Q: What are the two sequences?

A: The target is a lipid/polyisoprenoid-binding YceI-like domain-containing protein from Chryseobacterium, possibly a single domain of it: MKIDKIKDSLAEKISNDYGTWHTVLNNTQSKNYVCNHWKVEINPRDIEIDIPNGTFSANDGFFSSNVKLGSSSDEKDIFYNKAFTAKGKFEFETKFDNASSLKIGEIDIEIEIDIF

The starting binder is a 122-residue nanobody: QVQLVESGGGLVQAGGSLRLSCAASGRTFSRLVMGWFRQAPGKERDIVAAILRSGRTTYYADSVKGRFTISRDNAKNTVYLQMNSLKPEDTAVYYCNAQTGGGFMTDDGGSWGQGTQVTVSS

Computed backbone of the complex, before any changes:
């Protein structure tokens, strides 16, 4: 079944969309916190997809990071973690192949997280 | 509510190893973020390591990276801390912590065990 592969690919793309995550962090960051490294964990089995409409939702994602207070290198790191949801649209790559060769191309993702 | 019981602490010479265990009771273990904290005399309780629900994502304090390994066994409701290359500055009471997530993992959140003493002699 190819749906599991689509979900695996979506989980990877959501987790590795560093531009989107950087924007989310900049838009919601407190001036008191610096988050230079983070990780995102999504269970692909928790992703719902609608292939005819090219939409997805991930309702139980988990963001985590070591966070520094302010910009001082002497400040103690604090482990931060928060559930998030992601939803959006995806397209398959434009290839001439059967369904077994389909790859997810670009995604358009909206992250909902009440961070910091 | 989850109840946590640590074990495996003791006295060890520098360079030695210990493995801490934290047994959790309750049916929600697989949904919890687990961590180890430690508190040396006269110091604040600080995070040592954390592990997310799946066991795939881990965090370590810089002072223990490369020496300590956190792991979990969701079938046994247990989290572990393998401590290698121990140093006298690792001497502390080690506490297991469980949280549902949703914020900073600090010393005032979640459920805590009673602690287990680790003493590293020079």
């Amino acid at each position: 079944m190819k749906i599991d592969k689509i979900k695996d690919s979506l989980a990877e793309k959501i987790s590795n969309d560093y531009g989107t995550w950087h924007t989310v962090l900049n838009n919601t960051q407190s001036k008191n916190y610096v988050c230079n490294h983070w990780k995102v964990e999504i269970n692909p089995r928790d992703i719902e997809i609608d292939i005819p409409n090219g939409t997805f939702s991930a309702n139980d994602g988990f963001f985590s990071s070591n966070v520094k207070l302010g910009s001082s290198s002497d400040e103690k790191d604090i482990f931060y973690n928060k559930a998030f949801t992601a939803k959006g649209k995806f397209e398959f790559e434009t290839k001439f192949d059967n369904a077994s060769s389909l790859k997810i191309g670009e995604i358009d993702i909206e992250i909902e997280i009440d961070i910091f | 509510q989850v109840q946590l019981v640590e074990s495996g602490g003791g006295l060890v010479q520098a360079g030695g190893s210990l493995r801490l265990s934290c047994a959790a009771s309750g049916r929600t273990f697989s949904r919890l973020v687990m961590g180890w904290f430690r508190q040396a005399p006269g110091k604040e309780r600080d995070i040592v390591a954390a592990i997310l629900r799946s066991g795939r994502t881990t965090y370590y304090a810089d002072s223990v990276k490369g020496r300590f390994t956190i792991s979990r066994d969701n079938a046994k409701n247990t989290v572990y801390l393998q401590m290698n290359s121990l140093k006298p500055e690792d001497t502390a009471v080690y506490y297991c912590n469980a949280q549902t997530g949703g914020g900073f993992m600090t010393d005032d959140g979640g459920s805590w065990g009673q602690g287990t003493q680790v003493t590293v002699s020079s």

Q: Where is the site?

A: It lies mainly on the target's strand residues H37 to E41, F62, S64 to N66 and F79 to K82, along with neighboring loops. Numbering is sequential along each chain, with no antibody scheme. All structures and binding outcomes here are computed, not measured. Each trial is compared with the reference, the best design so far. At first that is the starting nanobody, which has no reliable docked position.

Q: With T57V, does the binder become less sticky toward the target?

A: No, it is predicted to be about equally sticky. Valine replaces a hydroxyl with a methyl group in CDR2 while keeping much the same shape. Neither version docks convincingly, so there are no contacts to compare, and the reference stays.

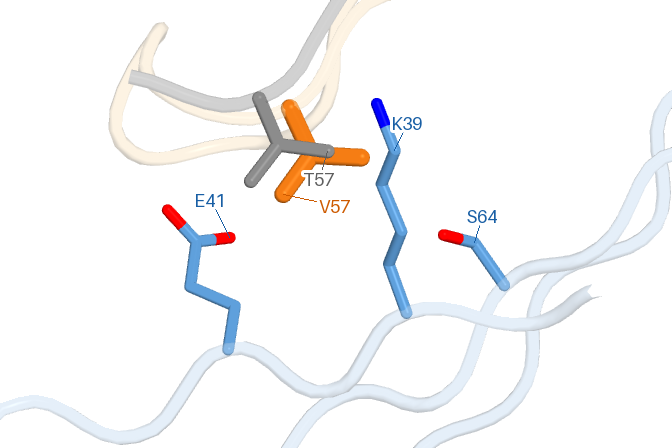
T57V near target K39, E41 and S64, with the old side chain in gray, the new one in orange and target residues in blue. Each close-up shows one of several predicted models, with close polar atoms joined by dashes; the discussion ignores those that don't recur across predictions.

Q: Does the G103A variant bind less well than the reference?

A: Yes, it is predicted to bind less well, and the glycine stays. Alanine adds a methyl group in CDR3 and narrows the shapes the backbone can adopt. Either could matter, but without a dependable pose the cause remains open.

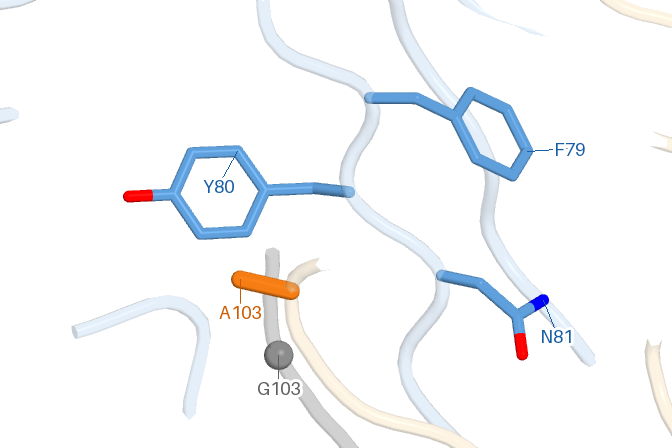
G103A beside target F79, Y80 and N81.

Q: How does F104Y change affinity?

A: The prediction leaves it about unchanged. This CDR3 residue keeps its aromatic ring and gains a hydroxyl. The binder still finds no settled position, and the substitution is not kept.

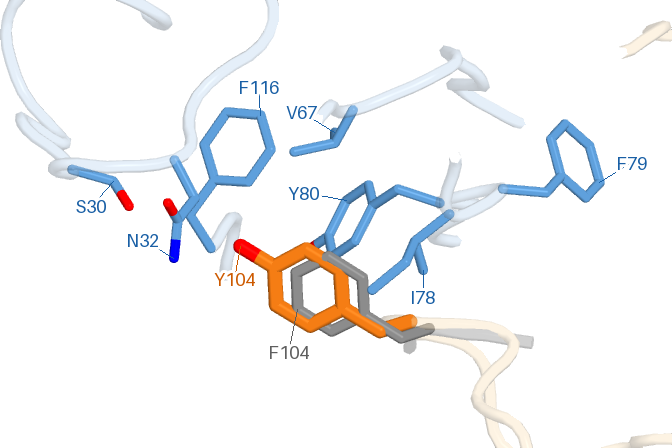
F104Y with target V67, I78, Y80 and F116 among the surrounding residues.

Q: Does S54K+G103P make the binder less sticky?

A: Yes, less sticky in the model, so both are dropped. Lysine brings a long, charged side chain to CDR2, while proline constrains the CDR3 backbone and removes an amide hydrogen. Docking remains uncertain, and their effects cannot be separated.

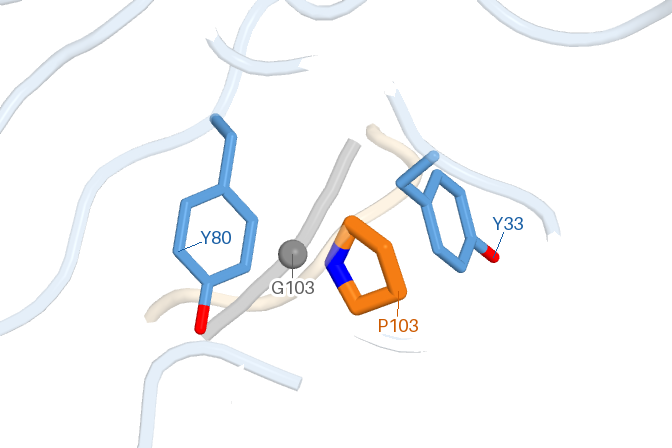
G103P near target Y33 and Y80, with the old binder laid onto the new pose.

Q: Does S54L+Y59F bind less well than the reference?

A: No, it is predicted to bind better, and it becomes the reference. A credible pose now appears. In CDR2, L54 rests against target E41 and N43 and hydrogen-bonds to E41 through its backbone, while F59 lies against target N66 and F79.

Both substitutions exchange a hydroxyl-bearing residue for a greasier one, which may make these surfaces easier to bury. Since they arrive together, neither can take the credit alone.

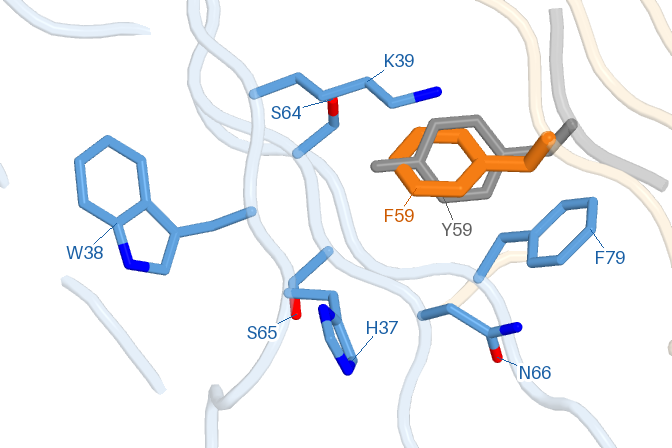
Y59F among target residues including K39, S64, N66 and F79.

Q: What does L54F+G55L do to affinity?

A: It probably lowers it, according to the prediction, and the reference stays. In the reference, binder L54 lies on target E41 and N43, and binder G55 just grazes E41. With both enlarged, the pose becomes unreliable. The CDR2 turn may lack room for the bulk, or it may need glycine's flexibility.

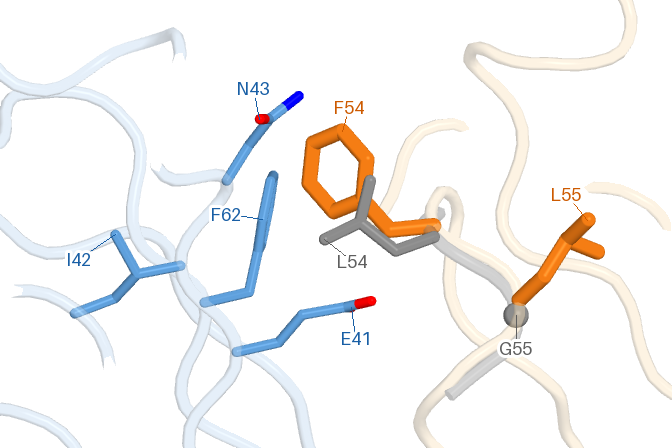
L54F+G55L near target E41, I42, N43 and F62.

Q: Is the binder less sticky with G103E?

A: Yes, it is computed to be less sticky, and the substitution is discarded. In the reference, binder G103 makes a backbone-to-backbone hydrogen bond with target N81. With glutamate, there is no longer a trustworthy pose. Such a bond needs the two main chains close and aligned, which a side chain here may hinder.

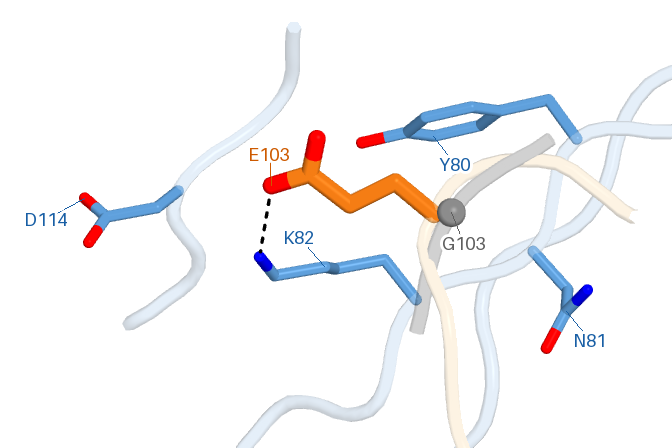
G103E with target Y80, N81, K82 and D114.

Q: Does R56I+G103V bind less well than the reference?

A: Yes, far less well by prediction, and neither is kept. Binder R56, in CDR2, only brushes target E41 in the reference, whereas G103 supplies the main-chain bond to target N81. The variant has no dependable pose. Valine at 103 is a plausible cause, given the results with alanine and glutamate, but R56I may contribute.

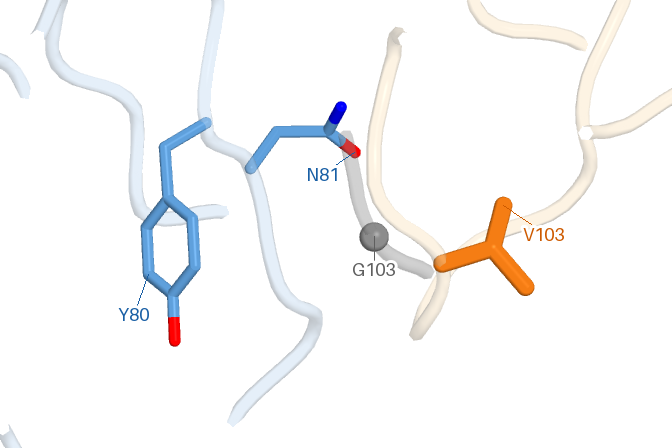
G103V beside target Y80 and N81.

Q: How does L54M+R56Y affect affinity?

A: Predicted affinity stays about the same, so the reference stands. Binder M54 touches target I42 as well as E41 and N43, but lacks the backbone hydrogen bond that leucine makes to E41. Binder Y56 leans on E41 more fully than arginine does, and binder L52 picks up contact with target N81. The extra packing may offset the lost bond, or these positions may simply tolerate some variety.

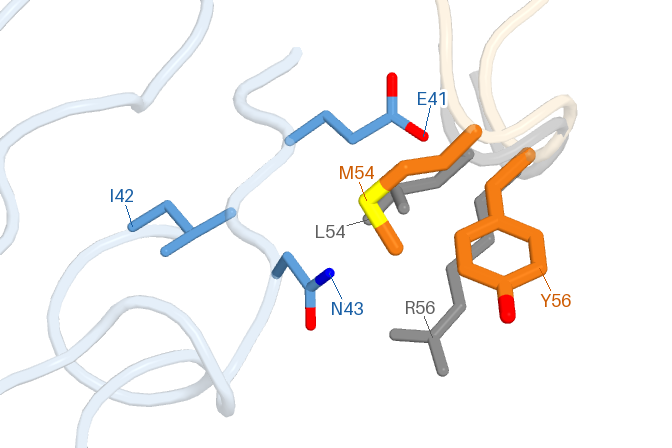
L54M+R56Y alongside target E41, I42 and N43.

Q: With G103I, does the binder lose stickiness?

A: Yes, it is predicted to be far less sticky, and glycine is retained. The reference's backbone bond to target N81 gives way to an uncertain pose. Isoleucine is bulky and branches right next to the main chain, so it is probably a poor fit where two backbones meet. This time no second substitution clouds the result.

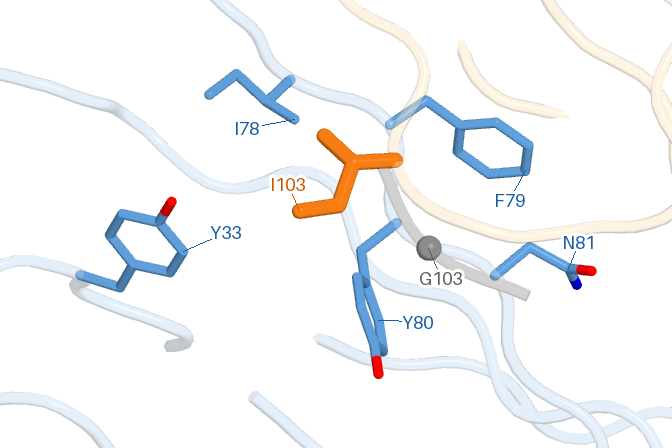
G103I near target Y33, I78, F79, Y80 and N81.

Q: Does F59W bind less well than the reference?

A: No, it is predicted to bind far better, and it becomes the new reference. Phenylalanine at this CDR2 position reaches target N66 and F79. Tryptophan keeps both, extends over W38, K39, S64 and S65, and forms a hydrogen bond with S64. Binder L52 also comes to rest on target S64.

The likely explanation is that the larger, flat indole spans neighboring strands, while its ring NH offers a hydrogen-bond donor that phenylalanine lacks. That suits a patch with both aromatic and polar residues.

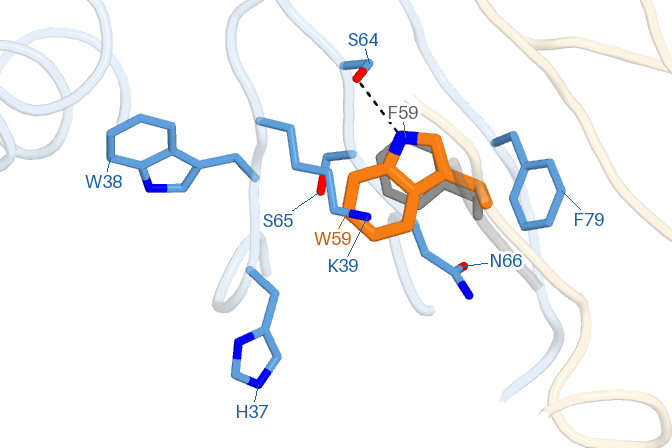
F59W with target H37, W38, K39, S64, S65, N66 and F79.

Q: How does G102P change affinity?

A: It probably lowers it, going by the model, and is not carried forward. Binder G102, in CDR3, makes glancing contact with target N81 and K82. Proline sits more firmly on K82 but no longer touches N81. The contacts do not clearly explain the decline, though a rigid ring may distort the loop just before G103.

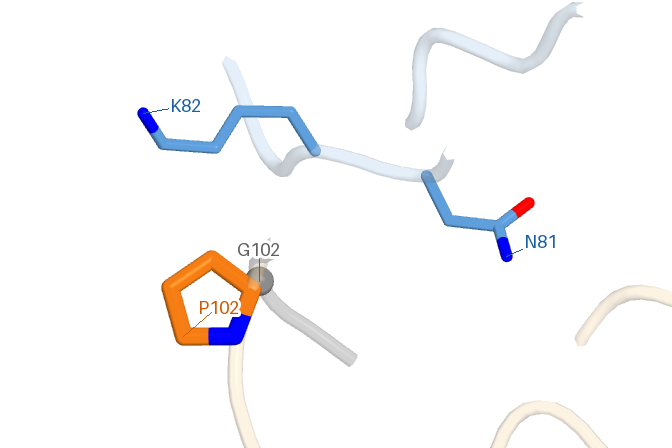
G102P beside target N81 and K82.

Q: Does T58E+G103R leave the binder less sticky?

A: Yes, far less sticky in the prediction, so both are dropped. In CDR2, binder E58 keeps the backbone hydrogen bond that threonine makes to target K39. Binder R103, however, loses the main-chain bond to target N81 and only skims F79 and Y80.

Elsewhere, binder R31 gains a salt bridge with target D60, and binder R53 gains hydrogen bonds to target E41 and D60, yet these do not rescue the design. The loss at 103 fits the earlier trials, although T58E is not tested alone.

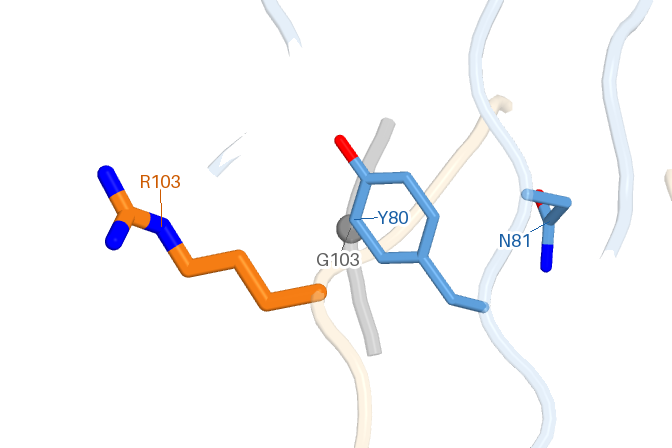
G103R near target Y80 and N81.

Q: Does W59N+G101I bind less well than the reference?

A: No, it is predicted to bind about as well, and the reference is unchanged. Binder N59 retains the hydrogen bond to target S64 and the contact with F79, but gives up the rest of tryptophan's footprint. In CDR3, where G101 hardly reaches target N81, isoleucine settles against target F62, N81 and K82. New packing at 101 may make up for what is lost at 59, or the bond to S64 may be much of what matters there.

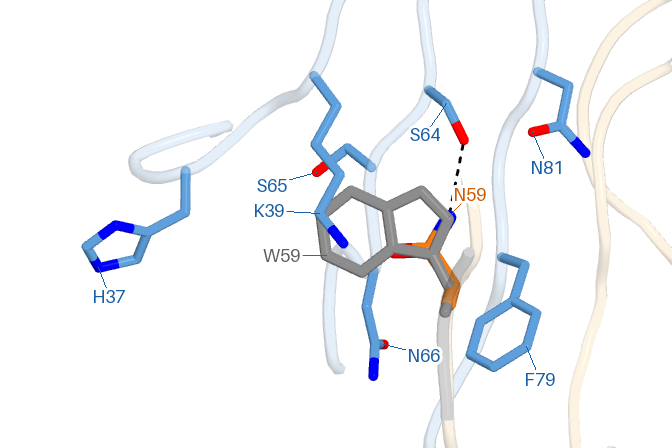
W59N with target residues including K39, S64, N66 and F79.

Q: What happens to affinity with L52Q+G102Y?

A: Predicted affinity falls sharply, and neither substitution survives. In the reference, L52 of CDR2 nestles against target E41, F62 and S64, while binder G102 lightly touches target N81 and K82. The variant cannot be placed with confidence. Glutamine may put a polar amide where a hydrocarbon fits better, and tyrosine may crowd CDR3, but the trial cannot tell these apart.

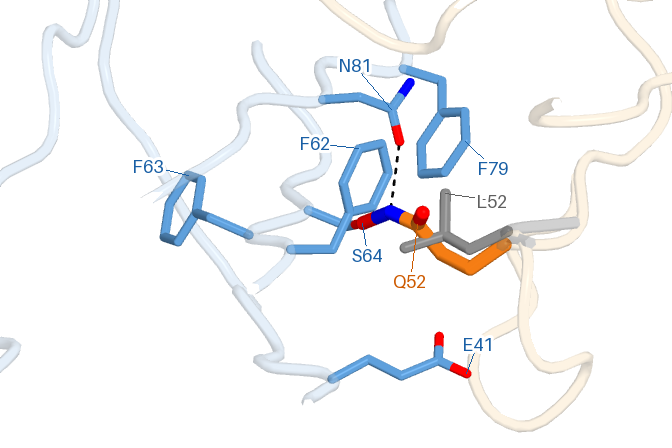
L52Q among target residues including E41, F62 and S64.

Q: With A50P+T57V, does the binder become less sticky?

A: No, it is predicted to become stickier, and this design takes over as the reference. At the start of CDR2, P50 lies against target F79, as alanine does. Binder V57 gives up threonine's side-chain hydrogen bond to target E41 and packs against that residue instead, keeping both its backbone bond to E41 and its contact with K39.

Binder R53 and G55 gain backbone bonds to target E41, and R53 also bonds to the backbone of target D60, while binder D62 loses a salt bridge with target K68. CDR2 may be seated better as a whole. T57V alone makes little difference in the poorly docked starting design, but that does not establish which substitution helps here.

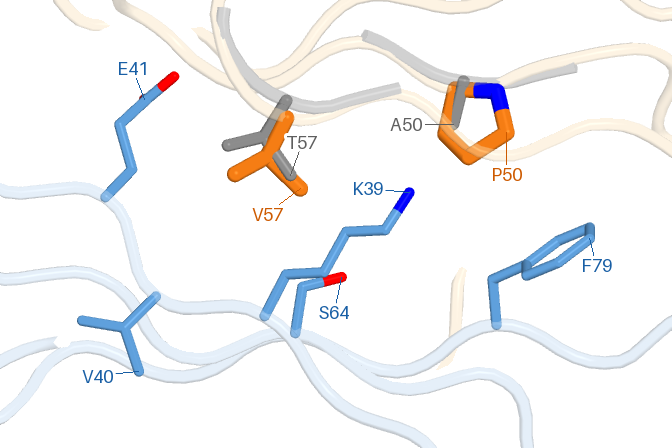
A50P+T57V with target K39, V40, E41, S64 and F79.

Q: Which design is best overall?

A: The one carrying A50P+S54L+T57V+Y59W relative to the start. It is predicted to bind far better than the starting nanobody, with a confidently modelled interface.

Its sequence is: QVQLVESGGGLVQAGGSLRLSCAASGRTFSRLVMGWFRQAPGKERDIVAPILRLGRVTWYADSVKGRFTISRDNAKNTVYLQMNSLKPEDTAVYYCNAQTGGGFMTDDGGSWGQGTQVTVSS

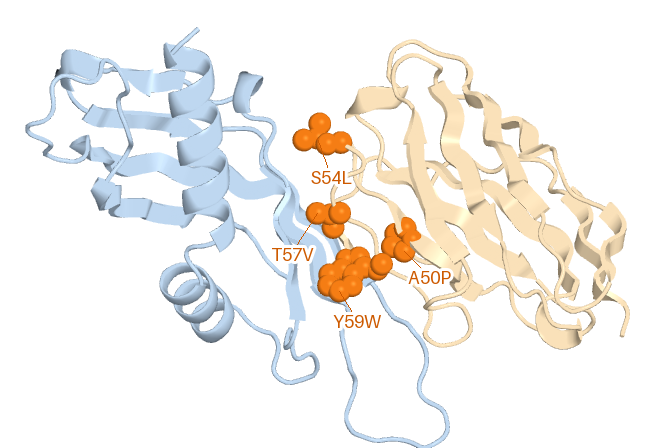
The whole final complex, with the target in pale blue, the binder in pale orange and the side chains that differ from the start as orange spheres.

Q: What does this target want from a binder?

A: The predictions favor a CDR2 whose backbone hydrogen-bonds to target E41 through binder residues 53 to 57, and to target K39 through residue 58. Tryptophan at binder 59 has the clearest support, covering the strands and bonding to target S64, although asparagine does about as well when paired with isoleucine at 101. The best model also has nonpolar side chains at binder 50, 52, 54 and 57, with binder I47 and P50 against target F79 and binder V33 and L52 against target F62.

In CDR3, the predictions favor glycines at 102 and 103, whose backbones pair with target N81. Binder M105 continues that pairing with target F79, while binder F104 sits among target Y33, V67, I78, Y80 and F116. Salt bridges from binder R53 to target D60 and from binder E44 to target K76 complete the modelled interface, though neither is tested directly.

Above all, the predictions argue against a side chain at binder 103, since every variant carrying one fares worse. They also disfavor proline at 102, added bulk at 54 and 55 together, and glutamine at 52 combined with tyrosine at 102.